Minibinder design against the transcriptional regulator tfdS

The target was tfdS, an HTH-type transcriptional regulator from Lachnospiraceae. Its site combined a largely polar helical face with a neighbouring stretch rich in phenylalanine.

Target sequence: MTLQQLKYVVTVAETGTITNAAKKLYISQPSLTNAIHELEKEMNIVIFQRTNKGIVLSREGEDFLEYARQVLEQAAILEDKYKGQDGGRTQFFLLFRGDFFTFGEKEKYPCERQGNAV

Starting binder, 87 residues: PSAAERFVSLMREIVELLPPEEREKYLRELERFERASFKSKRERMKAVGRIAQGILMTRMENSSLSLAEMVEEKRRIKREVRRIFSQ

Modelled complex:
């Protein structure tokens, strides 16, 4: 597991599509998809579920994302302490802008007890 | 107090920490939130998320907090909002 993999997951969750996430990350869609699949395989979880209209976050994925953001936040603090405030603060605000939308997203998956990918 | 009343109370605490010129727009948003009828819990929680993010972003951009302090404050508020709406 790498910090880059966690950053990819958070970015996909924030943008809602692989296409937009890949653009934001300046990488190819196949590279992004591959990196996320490797992480899901390593952690033995399904983070994203495919639908007709794109990707949605699974229940396990919501939980994982909470931890992933915290790991990236701690890395940002470390960077801020030694590299200077612009690097760590920039990373924090990137993580921050998607963080509170999960309250609305939680209602988006009201039948999570069925555990279905759609 | 209701979940909506508790959320508004929590947000007002943070709004008081903003520069005076930033406060009125958020106080108006909170007042509209209190008065609103939402079609569903989903629509209410979208408004909750949008309001909390806006207020906290403004707070963080206008504060002298260290990054560690900002992370801790953000985590605290997120936990409180989650607690308010999950009973």
């Amino acid at each position: 597991m790498t910090l880059q993999q966690l950053k990819y997951v958070v970015t996909v969750a924030e943008t809602g599509t692989i296409t937009n996430a890949a653009k934001k990350l300046y990488i190819s869609q196949p590279s992004l998809t591959n990196a996320i699949h490797e992480l899901e395989k390593e952690m033995n979880i399904v983070i994203f579920q495919r639908t007709n209209k794109g990707i949605v976050l699974s229940r396990e994925g919501e939980d994982f994302l909470e931890y992933a953001r915290q790991v990236l936040e701690q890395a940002a603090i470390l960077e801020d302490k030694y590299k200077g405030q612009d690097g760590g603060r920039t990373q924090f605000f990137l993580l921050f802008r998607g963080d509170f939308f999960t309250f609305g997203e939680k209602e988006k998956y009201p039948c999570e007890r069925q555990g279905n990918a759609v | 107090p209701s979940a909506a009343e508790r959320f508004v109370s929590l947000m007002r605490e943070i709004v008081e920490l903003l520069p005076p010129e930033e406060r009125e727009k958020y106080l108006r948003e909170l007042e509209r939130f209190e008065r609103a009828s939402f079609k569903s819990k989903r629509e209410r929680m979208k408004a909750v998320g949008r309001i909390a993010q806006g207020i906290l972003m403004t707070r963080m951009e206008n504060s002298s907090l260290s990054l560690a302090e900002m992370v801790e404050e953000k985590r605290r508020i997120k936990r409180e909002v989650r607690r308010i709406f999950s009973q």

The polar face included target E66, Q70, E73 and Q74, and the aromatic stretch included F92, F93, F96 and F100, with D99 among them. The binder met these mainly through helices 3 and 4. All structures and binding effects described here came from calculation rather than experiment. Each mutant was built on the current lead, meaning the best design so far, and compared with it.

M60A left predicted affinity about the same. Alanine on binder helix 3 still touched target F93, as methionine had, which suggested that the longer side chain added little there. The starting design remained the current lead.

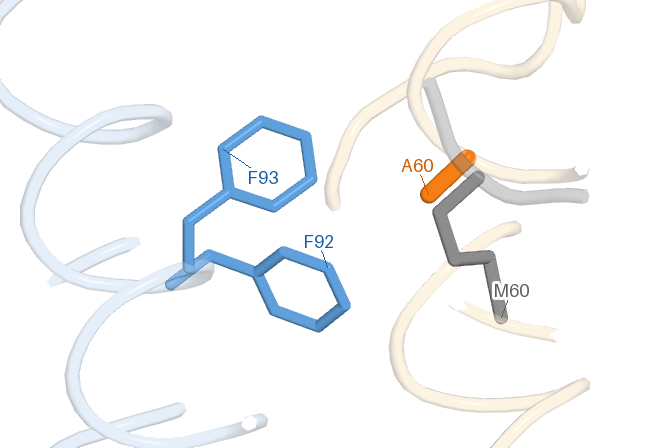
M60A beside target F92 and F93, with the old side chain gray, the new one orange and target residues blue. These views use one predicted model apiece and draw its polar contacts as dashes; the description keeps to bonds found in a majority of the models.

V71Q with R75I was predicted to boost binding. On binder helix 4, V71 had rested against target E73, I77 and F92. Glutamine gave up I77 but hydrogen-bonded to E73, Q74 and the backbone of Q70. Binder I75 still lay against target Q70, without arginine's hydrogen bond there or its salt bridge to E73. The glutamine amide plausibly suited this polar face, though the two changes were not separated. Both were carried forward.

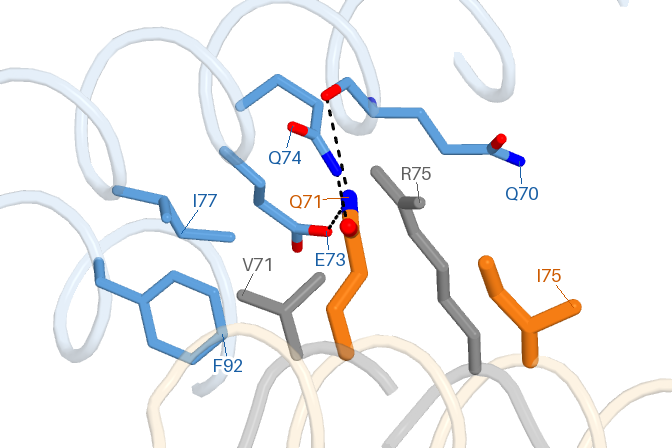
V71Q and R75I with target Q70, E73, Q74, I77 and F92.

R42Y, Q53F and L67V together gave a large predicted loss, and the mutant could not be placed reliably on the target. Binder R42 had only grazed target E105, whereas Q53 had hydrogen-bonded to the target R97 backbone and L67 had sat among target I77, D80, R89 and F92. Shortening that leucine or losing the hydrogen bond could have been responsible.

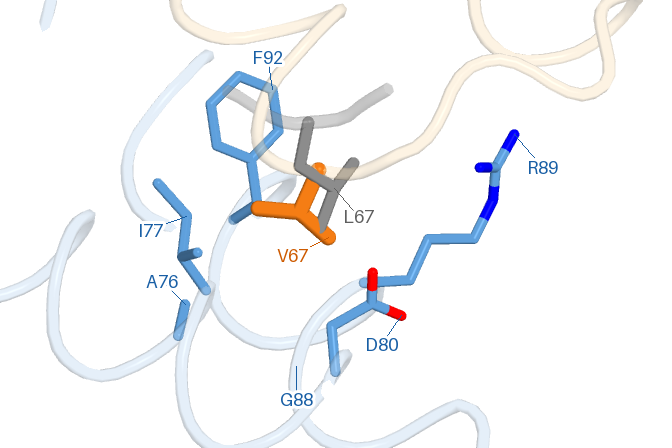
L67V among target I77, D80, R89 and F92.

Q53L was computed to be favorable and joined the current lead. This helix 3 position lost its hydrogen bond to the target R97 backbone, but leucine lay against target F96, R97 and F100. A nonpolar side chain apparently served better beside these rings than the amide had.

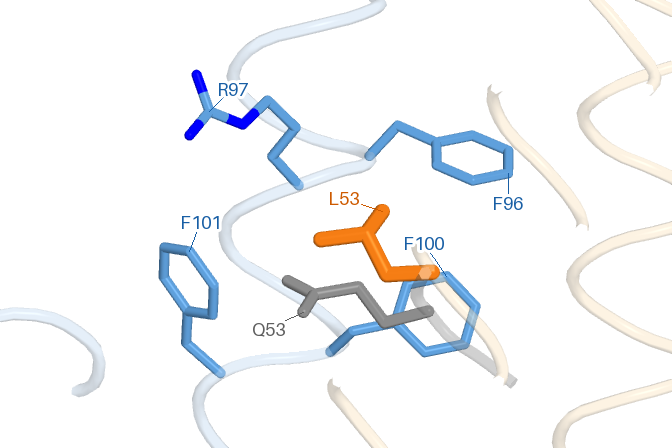
Q53L with target F96, R97, F100 and F101.

With G49N, predicted affinity was higher. Glycine on helix 3 had only brushed target F100 and F103, while asparagine supplied a side chain that settled against F100. The binder shifted, and its K78 gained a hydrogen bond to the target D99 backbone while losing a salt bridge to E66. Either the added packing or the new seating may have helped. N49 was kept.

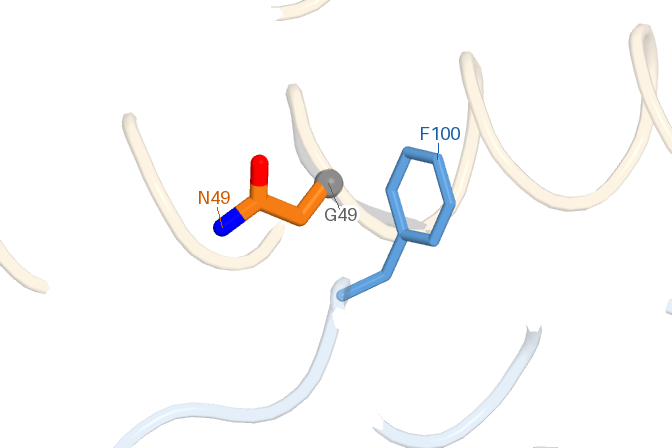
G49N beside target F100, with the old binder superimposed on the new pose.

R42L plus K78Y was predicted to diminish binding greatly. Binder position 42 had little contact before and no steady contact after. Binder K78 had held target D99 through a salt bridge and a backbone hydrogen bond; in a shifted pose, tyrosine touched target E66 and D99 but made neither bond. Removing a positive charge from this acidic patch was the likelier cause.

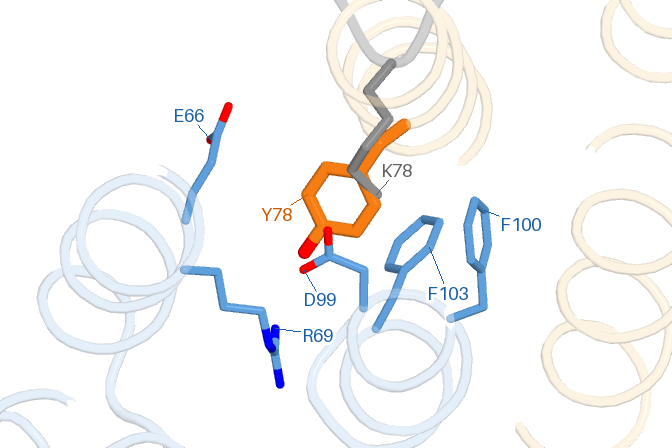
K78Y with target E66, R69, D99 and F100.

The mutant carrying E61N, L67R and I75R was predicted to bind far more weakly, and no dependable arrangement of the complex emerged. Binder E61 had had no steady partner, and I75 had touched target Q70. Arginine at binder position 67 would have brought charge beside target I77, F92 and the positive R89, a plausible but unisolated cause.

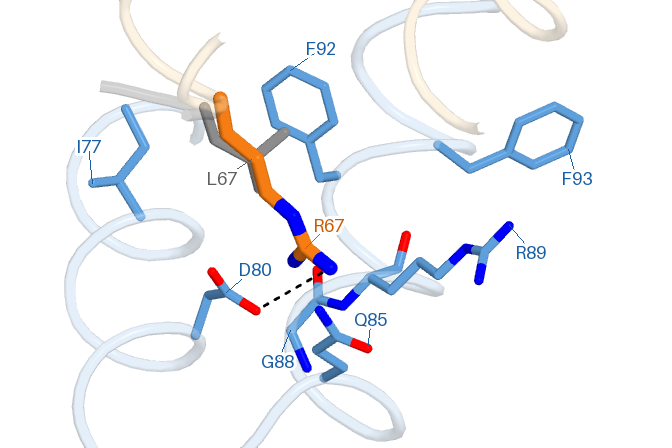
L67R among target I77, D80, R89, F92 and F93.

L53R, L67A and Q71A were computed to be strongly unfavorable as a set, leaving the binder's position uncertain. They replaced the leucine against target F96, F100 and F101, the leucine against target I77 and F92, and the glutamine bonded to the polar face. With so much altered at once, the cost could not be divided among them.

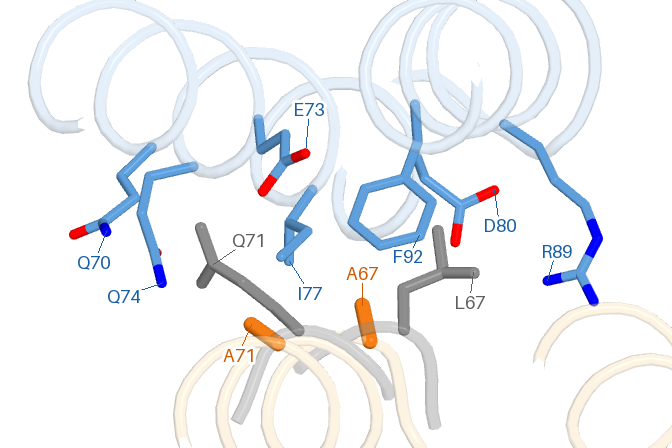
L67A and Q71A superimposed on the earlier pose, with target Q70, E73, Q74, I77 and F92.

K78E alone brought a large predicted loss, with no trustworthy model of the bound state. The binder's lysine had paired with target D99, and glutamate would have set a negative charge near both D99 and E66. Repulsion was the natural inference, and together with the tyrosine mutant it pointed to a need for positive charge here.

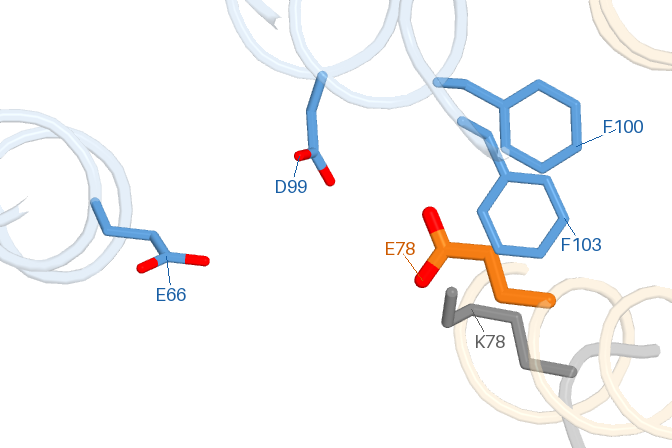
K78E with target E66, D99, F100 and F103.

For R50K with L56N, predicted affinity was lower. Neither residue at binder position 50 made steady contact. Binder L56 had spanned target F96 and F100, while asparagine reached only F96; the pose moved, and binder L53 also came away from target F96. A polar amide probably suited this aromatic surface less well than leucine.

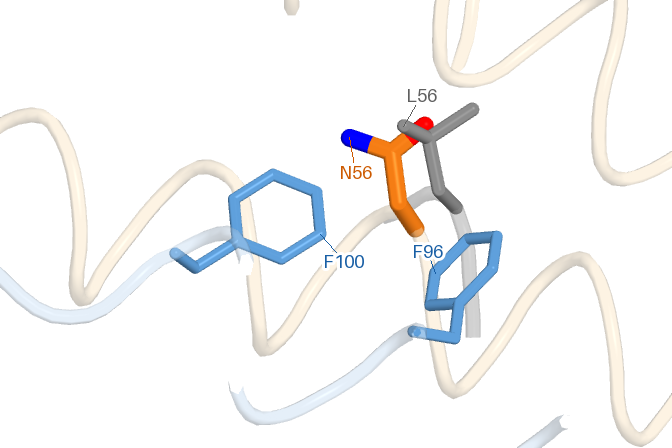
L56N beside target F96 and F100.

L67T was predicted to diminish binding sharply. Threonine gained a hydrogen bond to target D80 and still touched F92, but it no longer reached I77 or R89. This single change suggested that leucine's nonpolar bulk near the start of helix 4 was worth much more than the new bond.

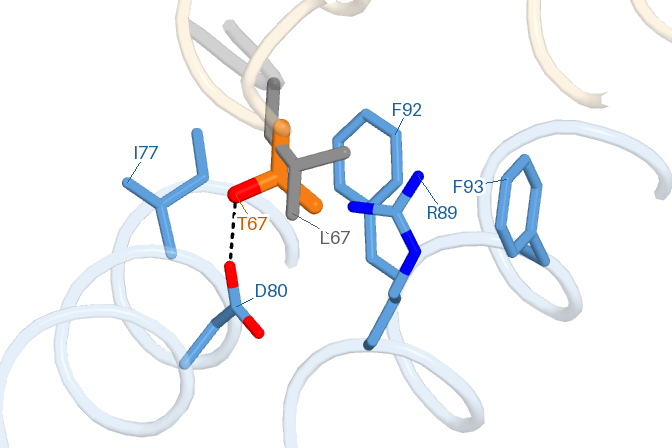
L67T among target I77, D80, R89, F92 and F93.

A52I, M60A and K78R together produced a predicted gain. Binder I52 offered target F100 a larger side chain, while A60 kept target F93 but let go of F92 and F96. Binder R78 retained the hydrogen bond to the target D99 backbone and formed its salt bridge with E66 instead of D99. As the pose shifted, binder R50 met target F101 and paired with E105. No change could be credited alone, and all three entered the current lead.

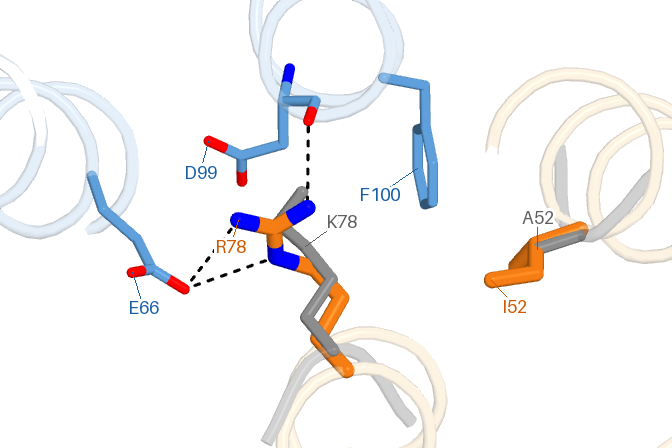
K78R and A52I with target E66, D99 and F100.

L53I with M70R was computed to be highly unfavorable, and its contacts could not be read with confidence. Binder L53 had lain against target R97, F100 and F101, and binder M70 against target F92 and F96. Placing a charge against those rings may have been costly, although isoleucine's different branching could also have mattered.

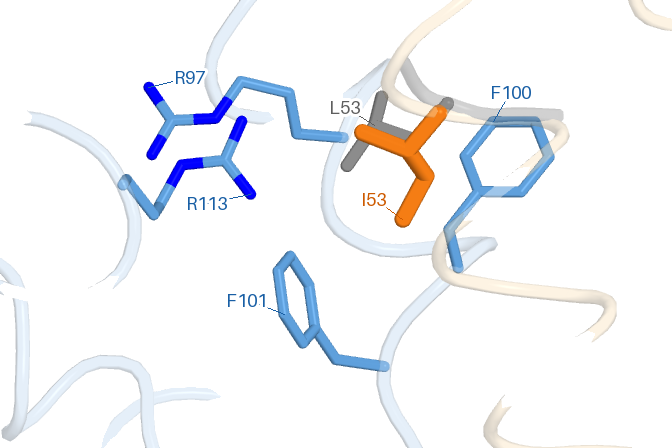
L53I superimposed on the earlier pose, with target R97, F100 and F101.

Q71A on its own was predicted to bind much more weakly. Alanine still touched target F92 but lost the hydrogen bonds to E73, Q74 and the Q70 backbone. Elsewhere, binder R50 parted from target F101 and E105. The result supported the idea that the glutamine anchored helix 4 to the polar face.

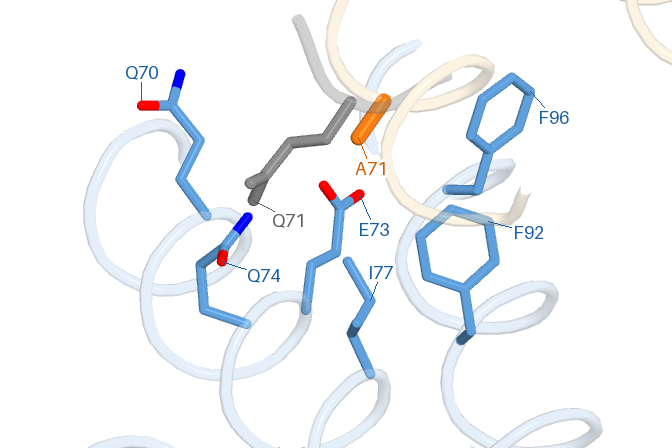
Q71A with target Q70, E73, Q74 and F92.

Predicted affinity was far lower for K46R, N49E and L56G, a mutant that found no convincing placement. Binder K46 had scarcely reached target E105, while N49 had rested on target F100 and L56 on target F96. Glycine would have removed packing and perhaps loosened helix 3, and glutamate would have put charge beside a ring, but these effects were not separated.

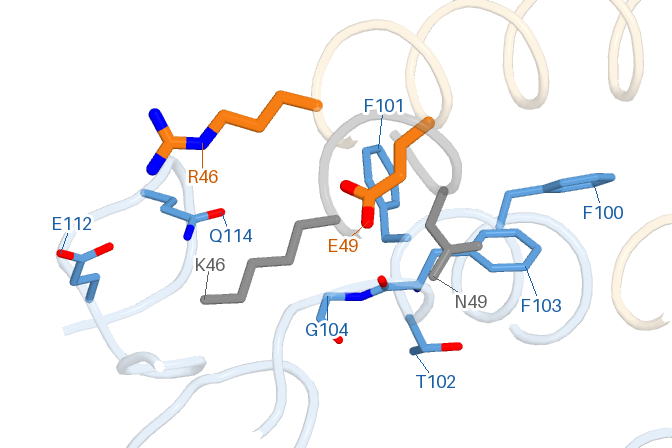
N49E and K46R with target F100, F101, T102 and F103.

I75R with R78K, which restored two starting residues, gave a predicted loss. Binder R75 hydrogen-bonded to target Q70 in place of isoleucine's packing, and binder K78 paired with target D99 rather than E66. Binder Q71 also lost its bond to target Q74, and binder R50 left target F101 and E105. These indirect losses may have outweighed the new bond.

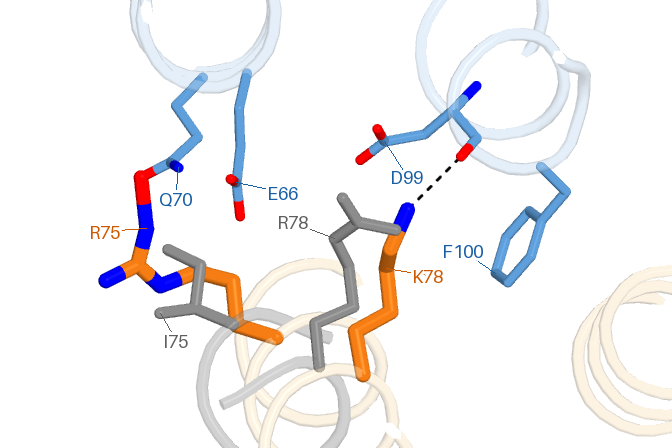
R78K and I75R with target E66, Q70, D99 and F100.

Combining L53K, Q71E and R82L was predicted to diminish binding severely, and the modelled complex was too uncertain to interpret. Judged from the current lead, lysine would have brought charge to target F100 and F101, glutamate would have faced the acidic target E73, and leucine would have ended binder R82's salt bridge to target E66. Any of these could have contributed.

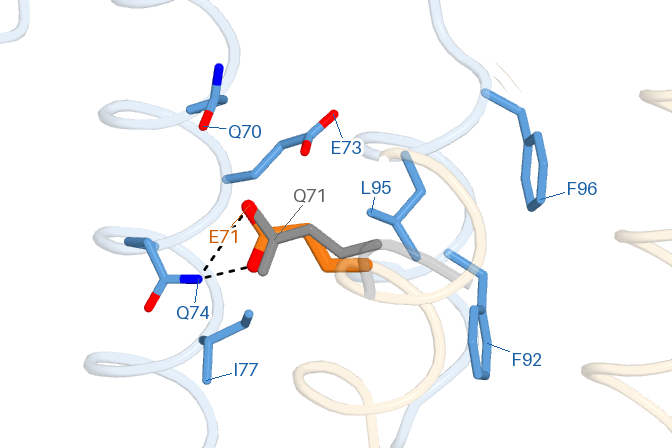
Q71E with target Q70, E73, Q74, I77 and F92.

L67M with M70G was computed to be very unfavorable, with no reliable binding geometry. Binder L67 had nestled among target I77, D80, R89, F92 and F93, and binder M70 had covered target F92 and F96. Both changes probably disturbed the packing around target F92, and glycine may also have weakened helix 4.

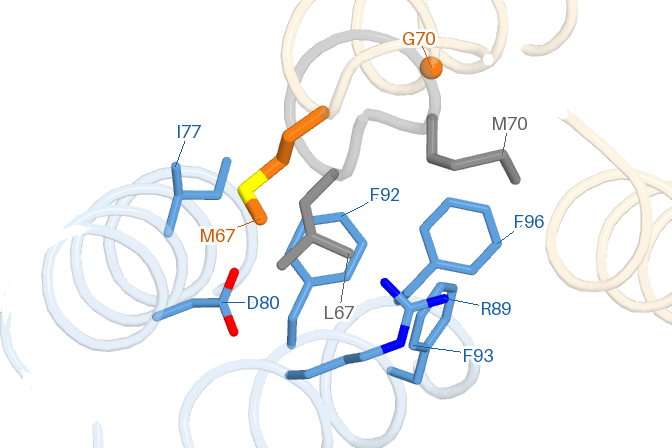
L67M and M70G superimposed on the earlier pose, with target I77, R89, F92, F93 and F96.

The best design overall was the lead established by A52I, M60A and K78R, which also carried G49N, Q53L, V71Q and R75I. It was predicted to bind far more tightly than the starting binder, and its interface was modelled with confidence.

Final sequence: PSAAERFVSLMREIVELLPPEEREKYLRELERFERASFKSKRERMKAVNRIILGILMTRAENSSLSLAEMQEEKIRIRREVRRIFSQ

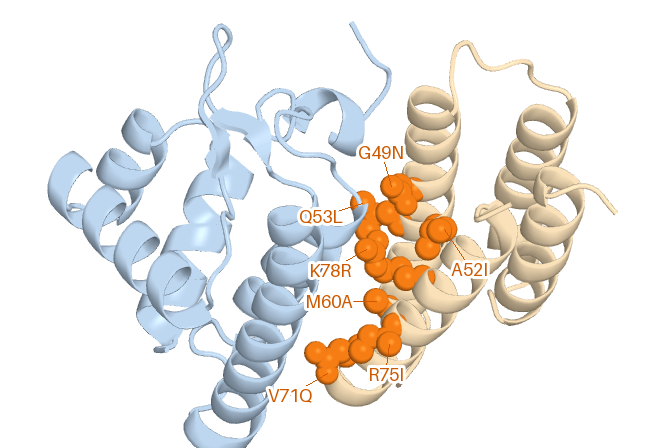
The whole final complex, with the target pale blue, the binder pale orange and side chains that differ from the start as orange spheres.

Overall, the predictions favored a binder that covered the target's phenylalanines with nonpolar side chains and met its polar face with matched bonding partners. Single changes gave the clearest evidence at four binder positions: leucine at 67 against target I77, R89 and F92; glutamine at 71 bonding to target Q70, E73 and Q74; a positive residue at 78 near target E66 and D99; and leucine at 53 beside target R97 and F100. Asparagine was also preferred to glycine at binder position 49. Support for binder I52, L56, M70 and I75, and for arginine over lysine at 78, came only from combined changes, while position 60 tolerated alanine.

The predictions disfavored threonine at binder position 67, alanine at 71 and a negative charge at 78. Less directly, they argued against any other replacement tried for binder L67, and against charged residues or glycine at the binder's nonpolar positions facing the target's aromatic rings.